A tryptophan on a loop of the target, [acyl-carrier-protein] S-malonyltransferase from an Actinomycetes bacterium, lay against a strand of a 65-residue minibinder. Every structure and binding outcome here was computed, and nothing was measured.

Target: MARAATLEASSMAAVVGGEQEIVLDHLTNLGLFAANYNGKGQIVAAGSSAKIQELIDSPPPGTRVVGLAVAGAFHTSFMETAKVELGSLASSIRTENPKLLLWSNSDGARVDSGDKFLELLINQVSNPVRWDLTMDSMVSYGVSAVIELLPGGTLTGIAKRAMPGVATLALKSPEDLEKAVAFVREQV

Starting binder: QEYSDEERVKVNIILKLNLFSDGDPEIGEINRQILDELVRRFDGERVEFQLSVRPVDSNALDALQ

Folding the sequences together gives this model.
Amino acid sequence: MARAATLEASSMAAVVGGEQEIVLDHLTNLGLFAANYNGKGQIVAAGSSAKIQELIDSPPPGTRVVGLAVAGAFHTSFMETAKVELGSLASSIRTENPKLLLWSNSDGARVDSGDKFLELLINQVSNPVRWDLTMDSMVSYGVSAVIELLPGGTLTGIAKRAMPGVATLALKSPEDLEKAVAFVREQV
Amino acid sequence: QEYSDEERVKVNIILKLNLFSDGDPEIGEINRQILDELVRRFDGERVEFQLSVRPVDSNALDALQ
């Protein structure tokens, strides 16, 4: 992963707020990619460091742009070398099929094969994370609560904005198991 | 009376996976234990657990809250 990141200076920045279509058009005009679709109000942009700096210096209307301390432009074509390397390593991994309903991050659909899920994860290295679609699938399926496992806190804010009415809990320590049990009992 | 899927409480459990760095195996084991215990404690109850695995890029997303 780090090797691909050093082939060309690249980075990421979070674009918070604004209208998604306008934000995406702005990124396209700069030659940047949308690497993460985290739901309404947050797009993570990725691309050359120079263009990310331009985005930070001249943000889209109504947005706040925050540079991210990352090693490169993840989830874009910048990562194709890393994807090939990961795929080679993954060929030796044994998988099992999921016992629970499992959602894809690439298109928000169900995954019922461990081999398919591994393939999707490998492809994810160089392709956008469509968490917005996954959250849409949760809402459509009738999910009433989400629990973020350790380390918690990064996704609960996103969930609260994108899935109003869905209860959220972030787990921050092993002792929080009992909080999780109580949280689920409150939903029953 | 048998309950339909619409009547069960549906809880999605989010597991974060960092594809771009080595994971912390201690945290991974703790998460596995938590998931296993939740499923066990609510076995036979009107709860459906689901799993989502979200790739994460860095801890920098923590700062965005």

That tryptophan was Trp103. The binder's first strand paired with the target backbone from Ser144 to Leu149, its second with Leu101 and Trp103, and its first helix rested along Leu177 to Arg185. Below, changes and bare positions refer to the binder, and numbered three-letter names to the target. The incumbent means the best design so far.

The first candidate carried V11I, E48L, A60Y and A63Q. On the strands, the valine had touched Ala145 and Ile147, and the glutamate had hydrogen-bonded to Tyr141. In the second helix, alanine 60 had touched Leu68, while alanine 63 had no steady partner. After these changes, predicted affinity was higher, and the candidate became the incumbent. The isoleucine also reached Val184 and Gln187, though the leucine only grazed Tyr141. The tyrosine hydrogen-bonded to Asn36 and the glutamine to the Ala69 backbone. Longer side chains probably filled unused space, but none could be credited alone.

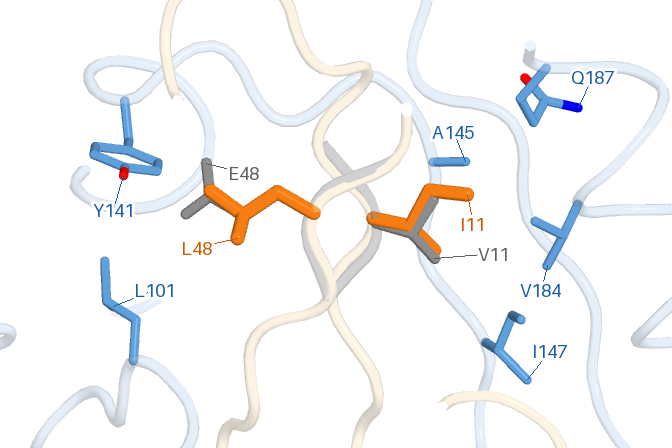
V11I and E48L near Ile147, Val184 and Tyr141, with old side chains gray, new ones orange and target residues blue. Each close-up shows one of several predicted models, with close polar atoms joined by dashes; the description keeps to bonds found in a majority of the models.

Next came V9S and F42M. The first-strand valine had touched Gln187, and the first-helix phenylalanine had covered Val181, Val184 and Arg185. For this variant, the interface was predicted to bind far worse. No reliable pose emerged, so new contacts could not be read. Losing a broad ring or a strand-favoring valine may have been responsible.

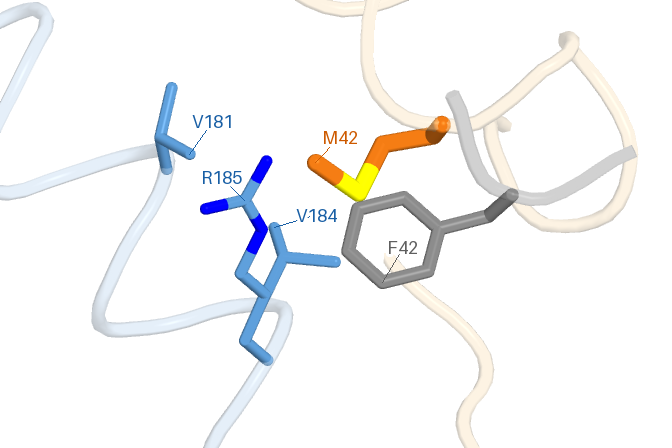
F42M beside Val181, Val184 and Arg185.

Another candidate combined K10W, K16Y, L19V and P55T. On the first strand, lysine 10 had lain along Tyr141 to Val143, and lysine 16 had formed a salt bridge with Glu148. In the loops, the leucine had touched Gln124, and the proline Asn105, Gln124 and Val129. The prediction was a worse binder. The tryptophan lost Gly142, the tyrosine offered Glu148 an uncharged hydrogen bond, and the valine shifted to Val125. The threonine bonded to Asn105, but position 53 lost its bond there, perhaps a poor exchange.

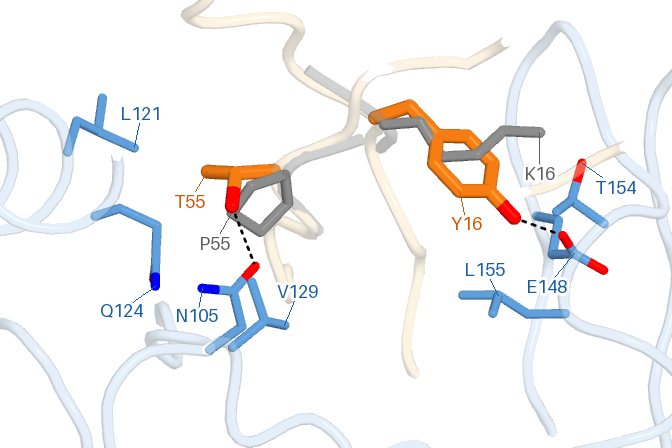
K16Y and P55T among Glu148, Leu155, Asn105 and Gln124.

L38I and Q50I altered a first-helix leucine touching Leu177, Ala180 and Val181, and a second-strand glutamine that packed against Leu101, Trp103 and Tyr141 and hydrogen-bonded to Trp103. After both changes, predicted affinity was about the same, so the incumbent stayed. Isoleucine 38 kept only Leu177, while isoleucine 50 kept the packing without the hydrogen bond. Position 12 gained a bond to Trp103, possibly compensating.

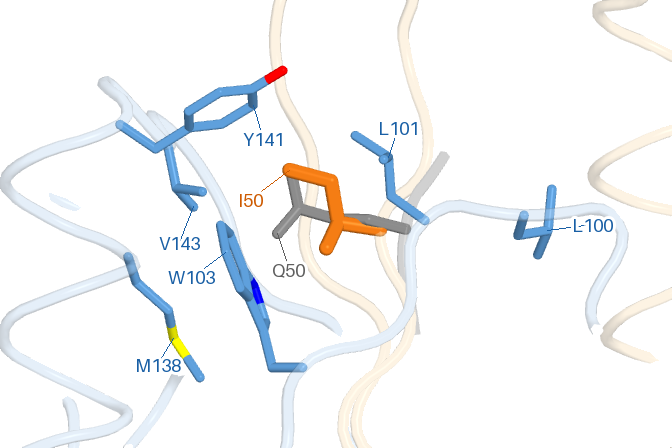
Q50I beside Leu101, Trp103 and Tyr141.

Q50T replaced the same glutamine, alongside S58D at a loop serine with no steady partner. This variant was predicted to bind better and became the incumbent. Threonine preserved both the packing and the Trp103 hydrogen bond, and the aspartate bonded to Asn36 and His75. Threonine's branched shape suits strands while its hydroxyl serves a polar partner, though either change could have supplied the gain.

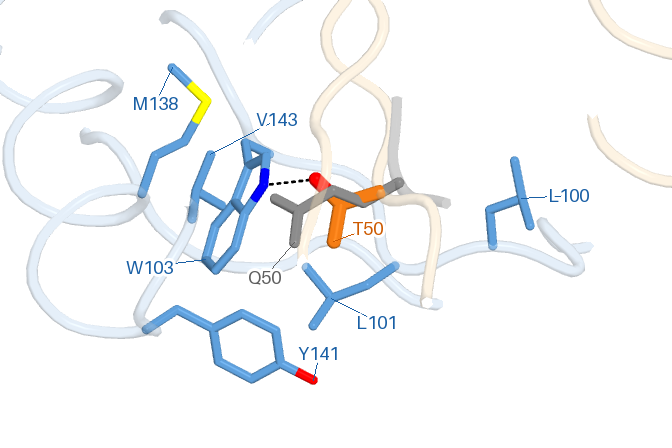
Q50T beside Leu101, Trp103 and Tyr141.

R41Y, L48Q, T50D and L51I followed. The first-helix arginine had touched Val181. On the second strand, leucine 48 had grazed Tyr141, the threonine had lain against Trp103 and Tyr141, and leucine 51 had touched Leu100 and Leu102. Together they gave a worse predicted binder. Positions 41 and 51 kept their partners and the glutamine bonded to Tyr141, but the aspartate lost its packing on that ring. A charge may have been unwelcome in this largely nonpolar patch.

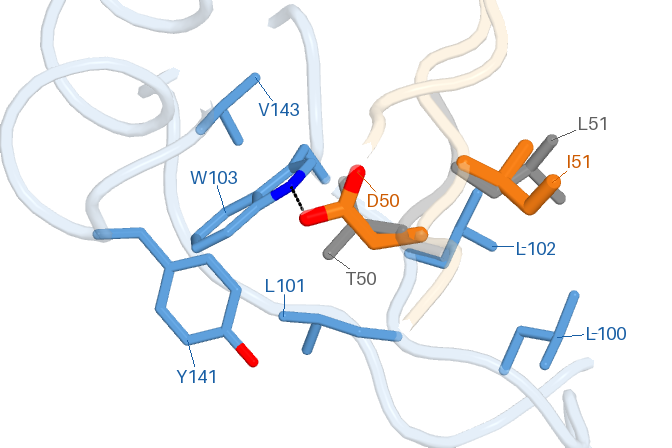
L51I and T50D near Leu100, Leu102, Trp103 and Tyr141.

T50W and R54V replaced that threonine and a second-strand arginine resting on Trp131 and Leu155. After these changes, predicted affinity was lower. The tryptophan reached Arg110 but made no hydrogen bond to Trp103, and the valine added Asn105. Position 52 lost both Trp103 and Trp131, suggesting that bulk nearby had disturbed the strand's seating.

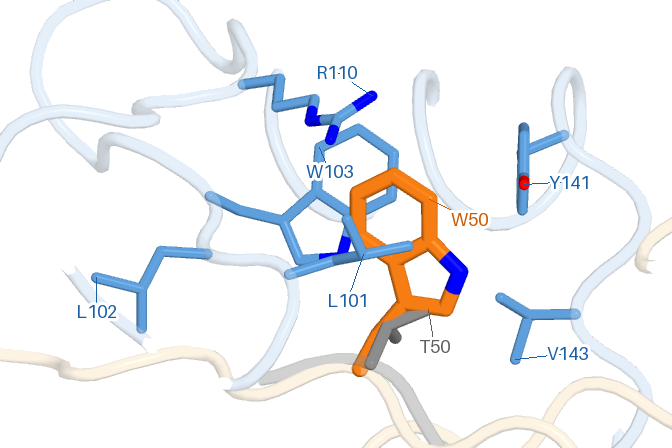
T50W among Leu101, Trp103, Arg110 and Tyr141.

I34V shortened a first-helix isoleucine touching Leu171 and Leu177, and D57Y replaced a loop aspartate with no steady partner. The modelled interface bound about as well as before, and neither change was kept. The tyrosine spread over Met1, Phe74, His75 and Val125, while the valine lost Leu171 and position 58 lost its hydrogen bonds. Gains and losses may have cancelled.

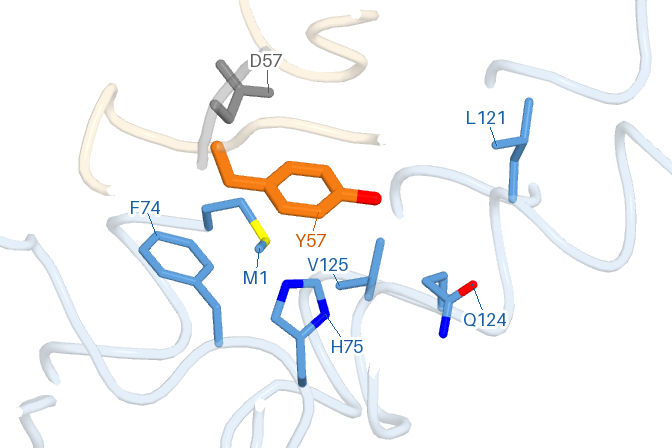
D57Y near Met1, Phe74, His75 and Val125.

D57I revisited that aspartate, together with F49Y at a second-strand phenylalanine touching Leu100 and Val184. The result was essentially no change in predicted binding, and the incumbent stood. The isoleucine found Phe74, and the tyrosine kept only Leu100. Again, added nonpolar contact at position 57 brought no net benefit.

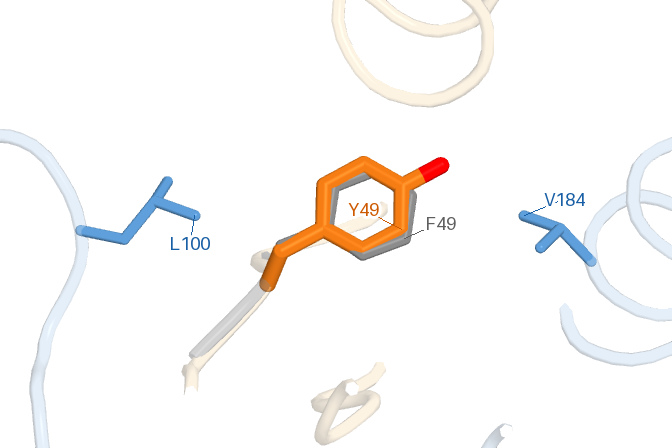
F49Y near Leu100 and Val184.

L17I and Y60D changed a loop leucine touching Leu121 and the second-helix tyrosine, which bonded to Asn36 amid Met12, Val44, Leu68, Val70 and Phe74. Afterward, predicted affinity was about the same, and both were set aside. The isoleucine kept Leu121, but the aspartate left the pocket and merely brushed Thr154. The contacts did not explain why this cost so little.

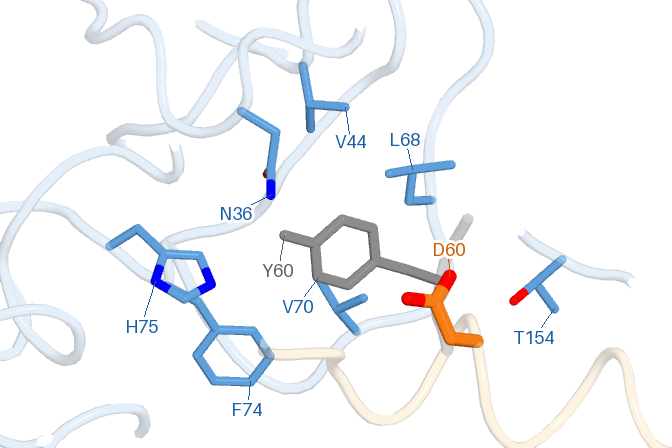
Y60D with Asn36, Leu68, Phe74 and Thr154.

N31R and R41K both lay in the first helix. The asparagine had touched Leu149 and bonded to the Leu150 backbone, and the arginine had touched Val181. For this variant, binding was predicted to be much the same, leaving the incumbent in place. The new arginine kept the packing without the bond, and the lysine kept Val181 despite nearing the like-charged Arg185. Polar details here appeared forgiving.

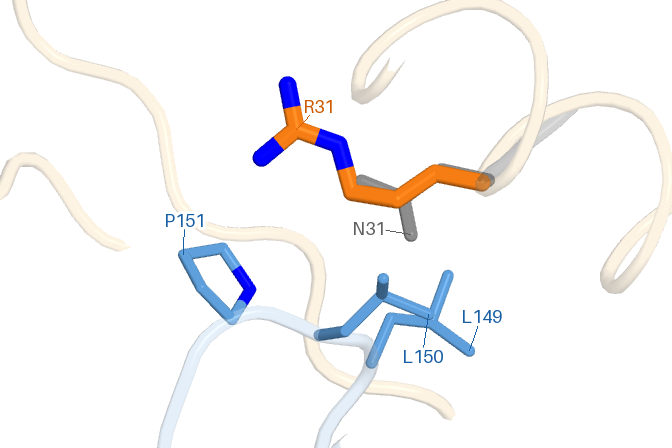
N31R beside Leu149, Leu150 and Pro151.

V53I and V56S replaced a second-strand valine, which touched Phe117 and bonded through its backbone to Asn105, and a loop valine touching Pro151. The pair gave a better predicted binder and a new incumbent. The isoleucine added Leu102, while the serine had no steady partner. The extra carbon may have filled a hydrophobic gap, although it was not tested alone. The gain came even as lysine 16 lost its Glu148 salt bridge.

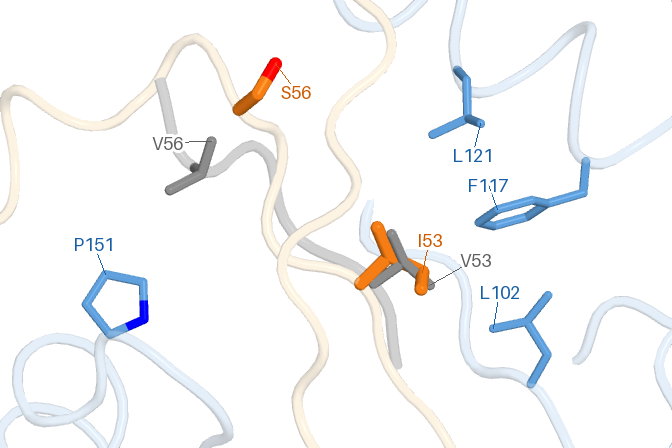
V53I and V56S near Leu102, Phe117 and Pro151.

I30E, F49Y, Y60W and L64I came together. The first-helix isoleucine had touched Leu150 and Pro174, and the phenylalanine Val184. In the second helix, the tyrosine had occupied its pocket by Asn36, and the leucine had touched Ala14 and Leu68. After these changes, predicted affinity was far lower. The glutamate lost Leu150, tyrosine 49 traded Val184 for Leu100, the tryptophan made no Asn36 bond, and the isoleucine traded Leu68 for Gln42. Since F49Y had been tolerated earlier, suspicion fell on the others, including a charge placed on nonpolar surface.

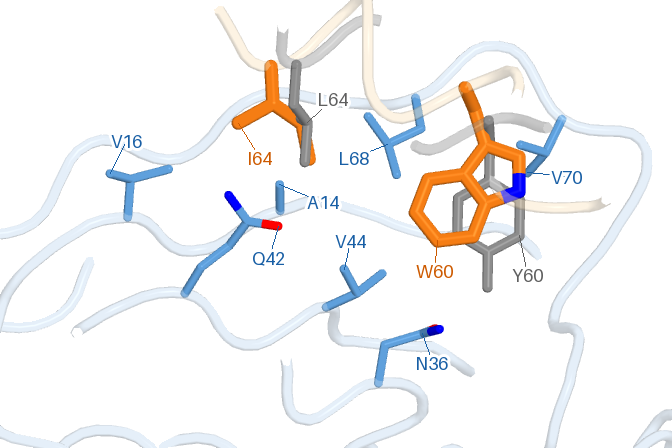
Y60W and L64I among Ala14, Asn36, Gln42 and Leu68.

A further candidate carried E45Y, L51M, R54E and L61V. The loop glutamate had no steady partner, leucine 51 had touched Leu100 and Leu102, the arginine had formed a salt bridge with Glu148, and leucine 61, in the second helix, had only skimmed the target. This interface was predicted to bind far worse. The tyrosine found no partner, the methionine kept the old contacts, and the valine met Thr154 and Ile158. Glutamate 54 bonded to Asn105 but could not pair with Glu148, making charge reversal a plausible cause.

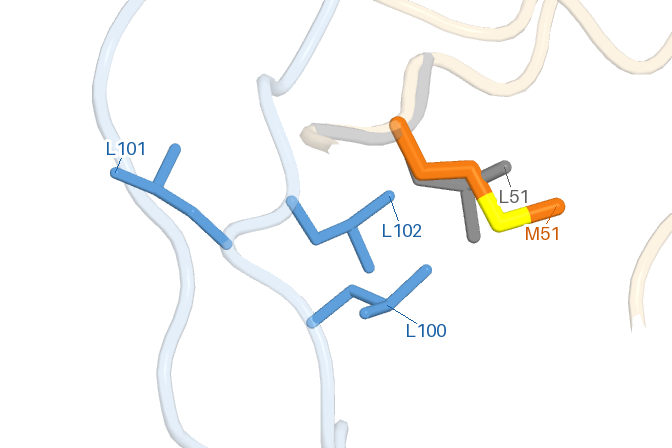
L51M beside Leu100, Leu101 and Leu102.

K10I, L15I, F49V and L61F replaced the lysine along Tyr141 to Val143, a first-strand leucine grazing Leu149, the phenylalanine on Val184 and the loosely placed leucine 61. The prediction was a far worse binder. Both isoleucines packed against the old partners, and the new phenylalanine reached Asn38, Thr154, Leu155 and Ile158. However, the valine lost Val184, and position 11 lost Ile147 and Gln187. Removing the ring at position 49 may have loosened this corner.

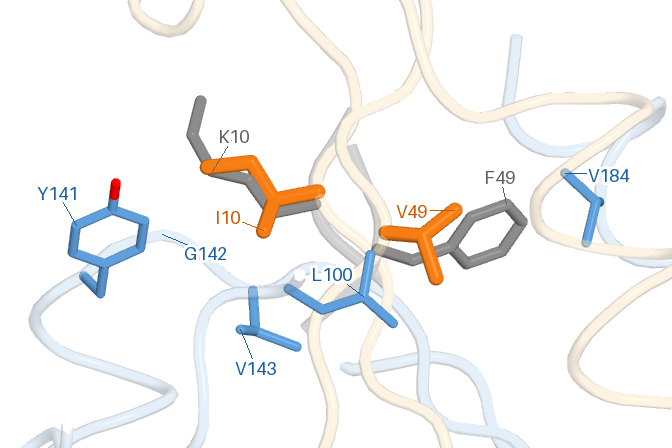
K10I and F49V near Tyr141, Val143, Leu100 and Val184.

Y60F and Q63N altered the second-helix tyrosine bonded to Asn36 and the glutamine bonded to the Ala69 backbone. After these changes, predicted affinity was lower. Neither new side chain held a steady contact, suggesting that the hydroxyl and the glutamine's reach had helped seat the helix. Because Y60D had been tolerated, the missing hydroxyl alone was an insufficient explanation.

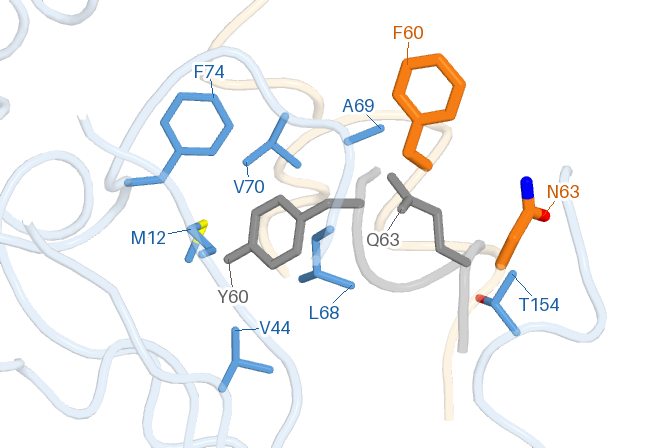
Y60F and Q63N with Met12, Leu68, Ala69 and Phe74.

The best design carried V11I, E48L, Q50T, V53I, V56S, S58D, A60Y and A63Q. It had a confidently modelled interface and was predicted to bind far better than the start.

Final binder: QEYSDEERVKINIILKLNLFSDGDPEIGEINRQILDELVRRFDGERVLFTLSIRPSDDNYLDQLQ

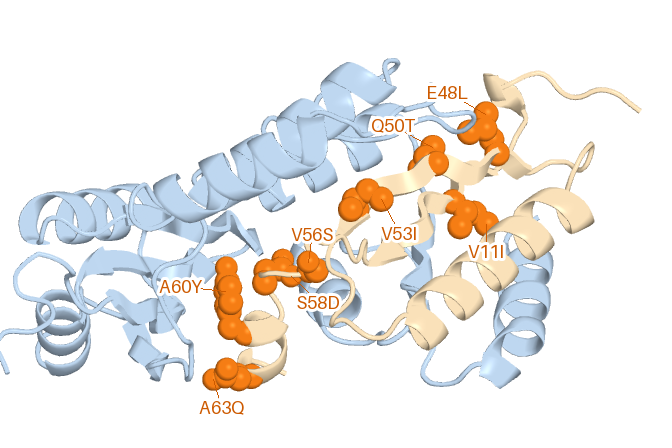
The final complex, with the target pale blue, the binder pale orange and side chains differing from the start as orange spheres.

Overall, the predictions favored two strands paired with the target backbone, along Ser144 to Leu149 and Leu101 to Asn105. They favored isoleucine at position 11 against Ile147 and Val184, isoleucine at 53 against Leu102 and Phe117, and a compact, uncharged residue at 50, preferably threonine, beside Trp103. Aromatic rings at 42 and 49 suited the surface around Val184, as did arginine at 54 near Glu148. Tyrosine at 60 and glutamine at 63 offered hydrogen bonds to Asn36 and Ala69, though the tyrosine was not indispensable.

The predictions argued against acidic residues at 30, 50 and 54, tryptophan at 50 or 60, and removing the rings at 42 or 49. Because every change was tested alongside others, these preferences remained inferences.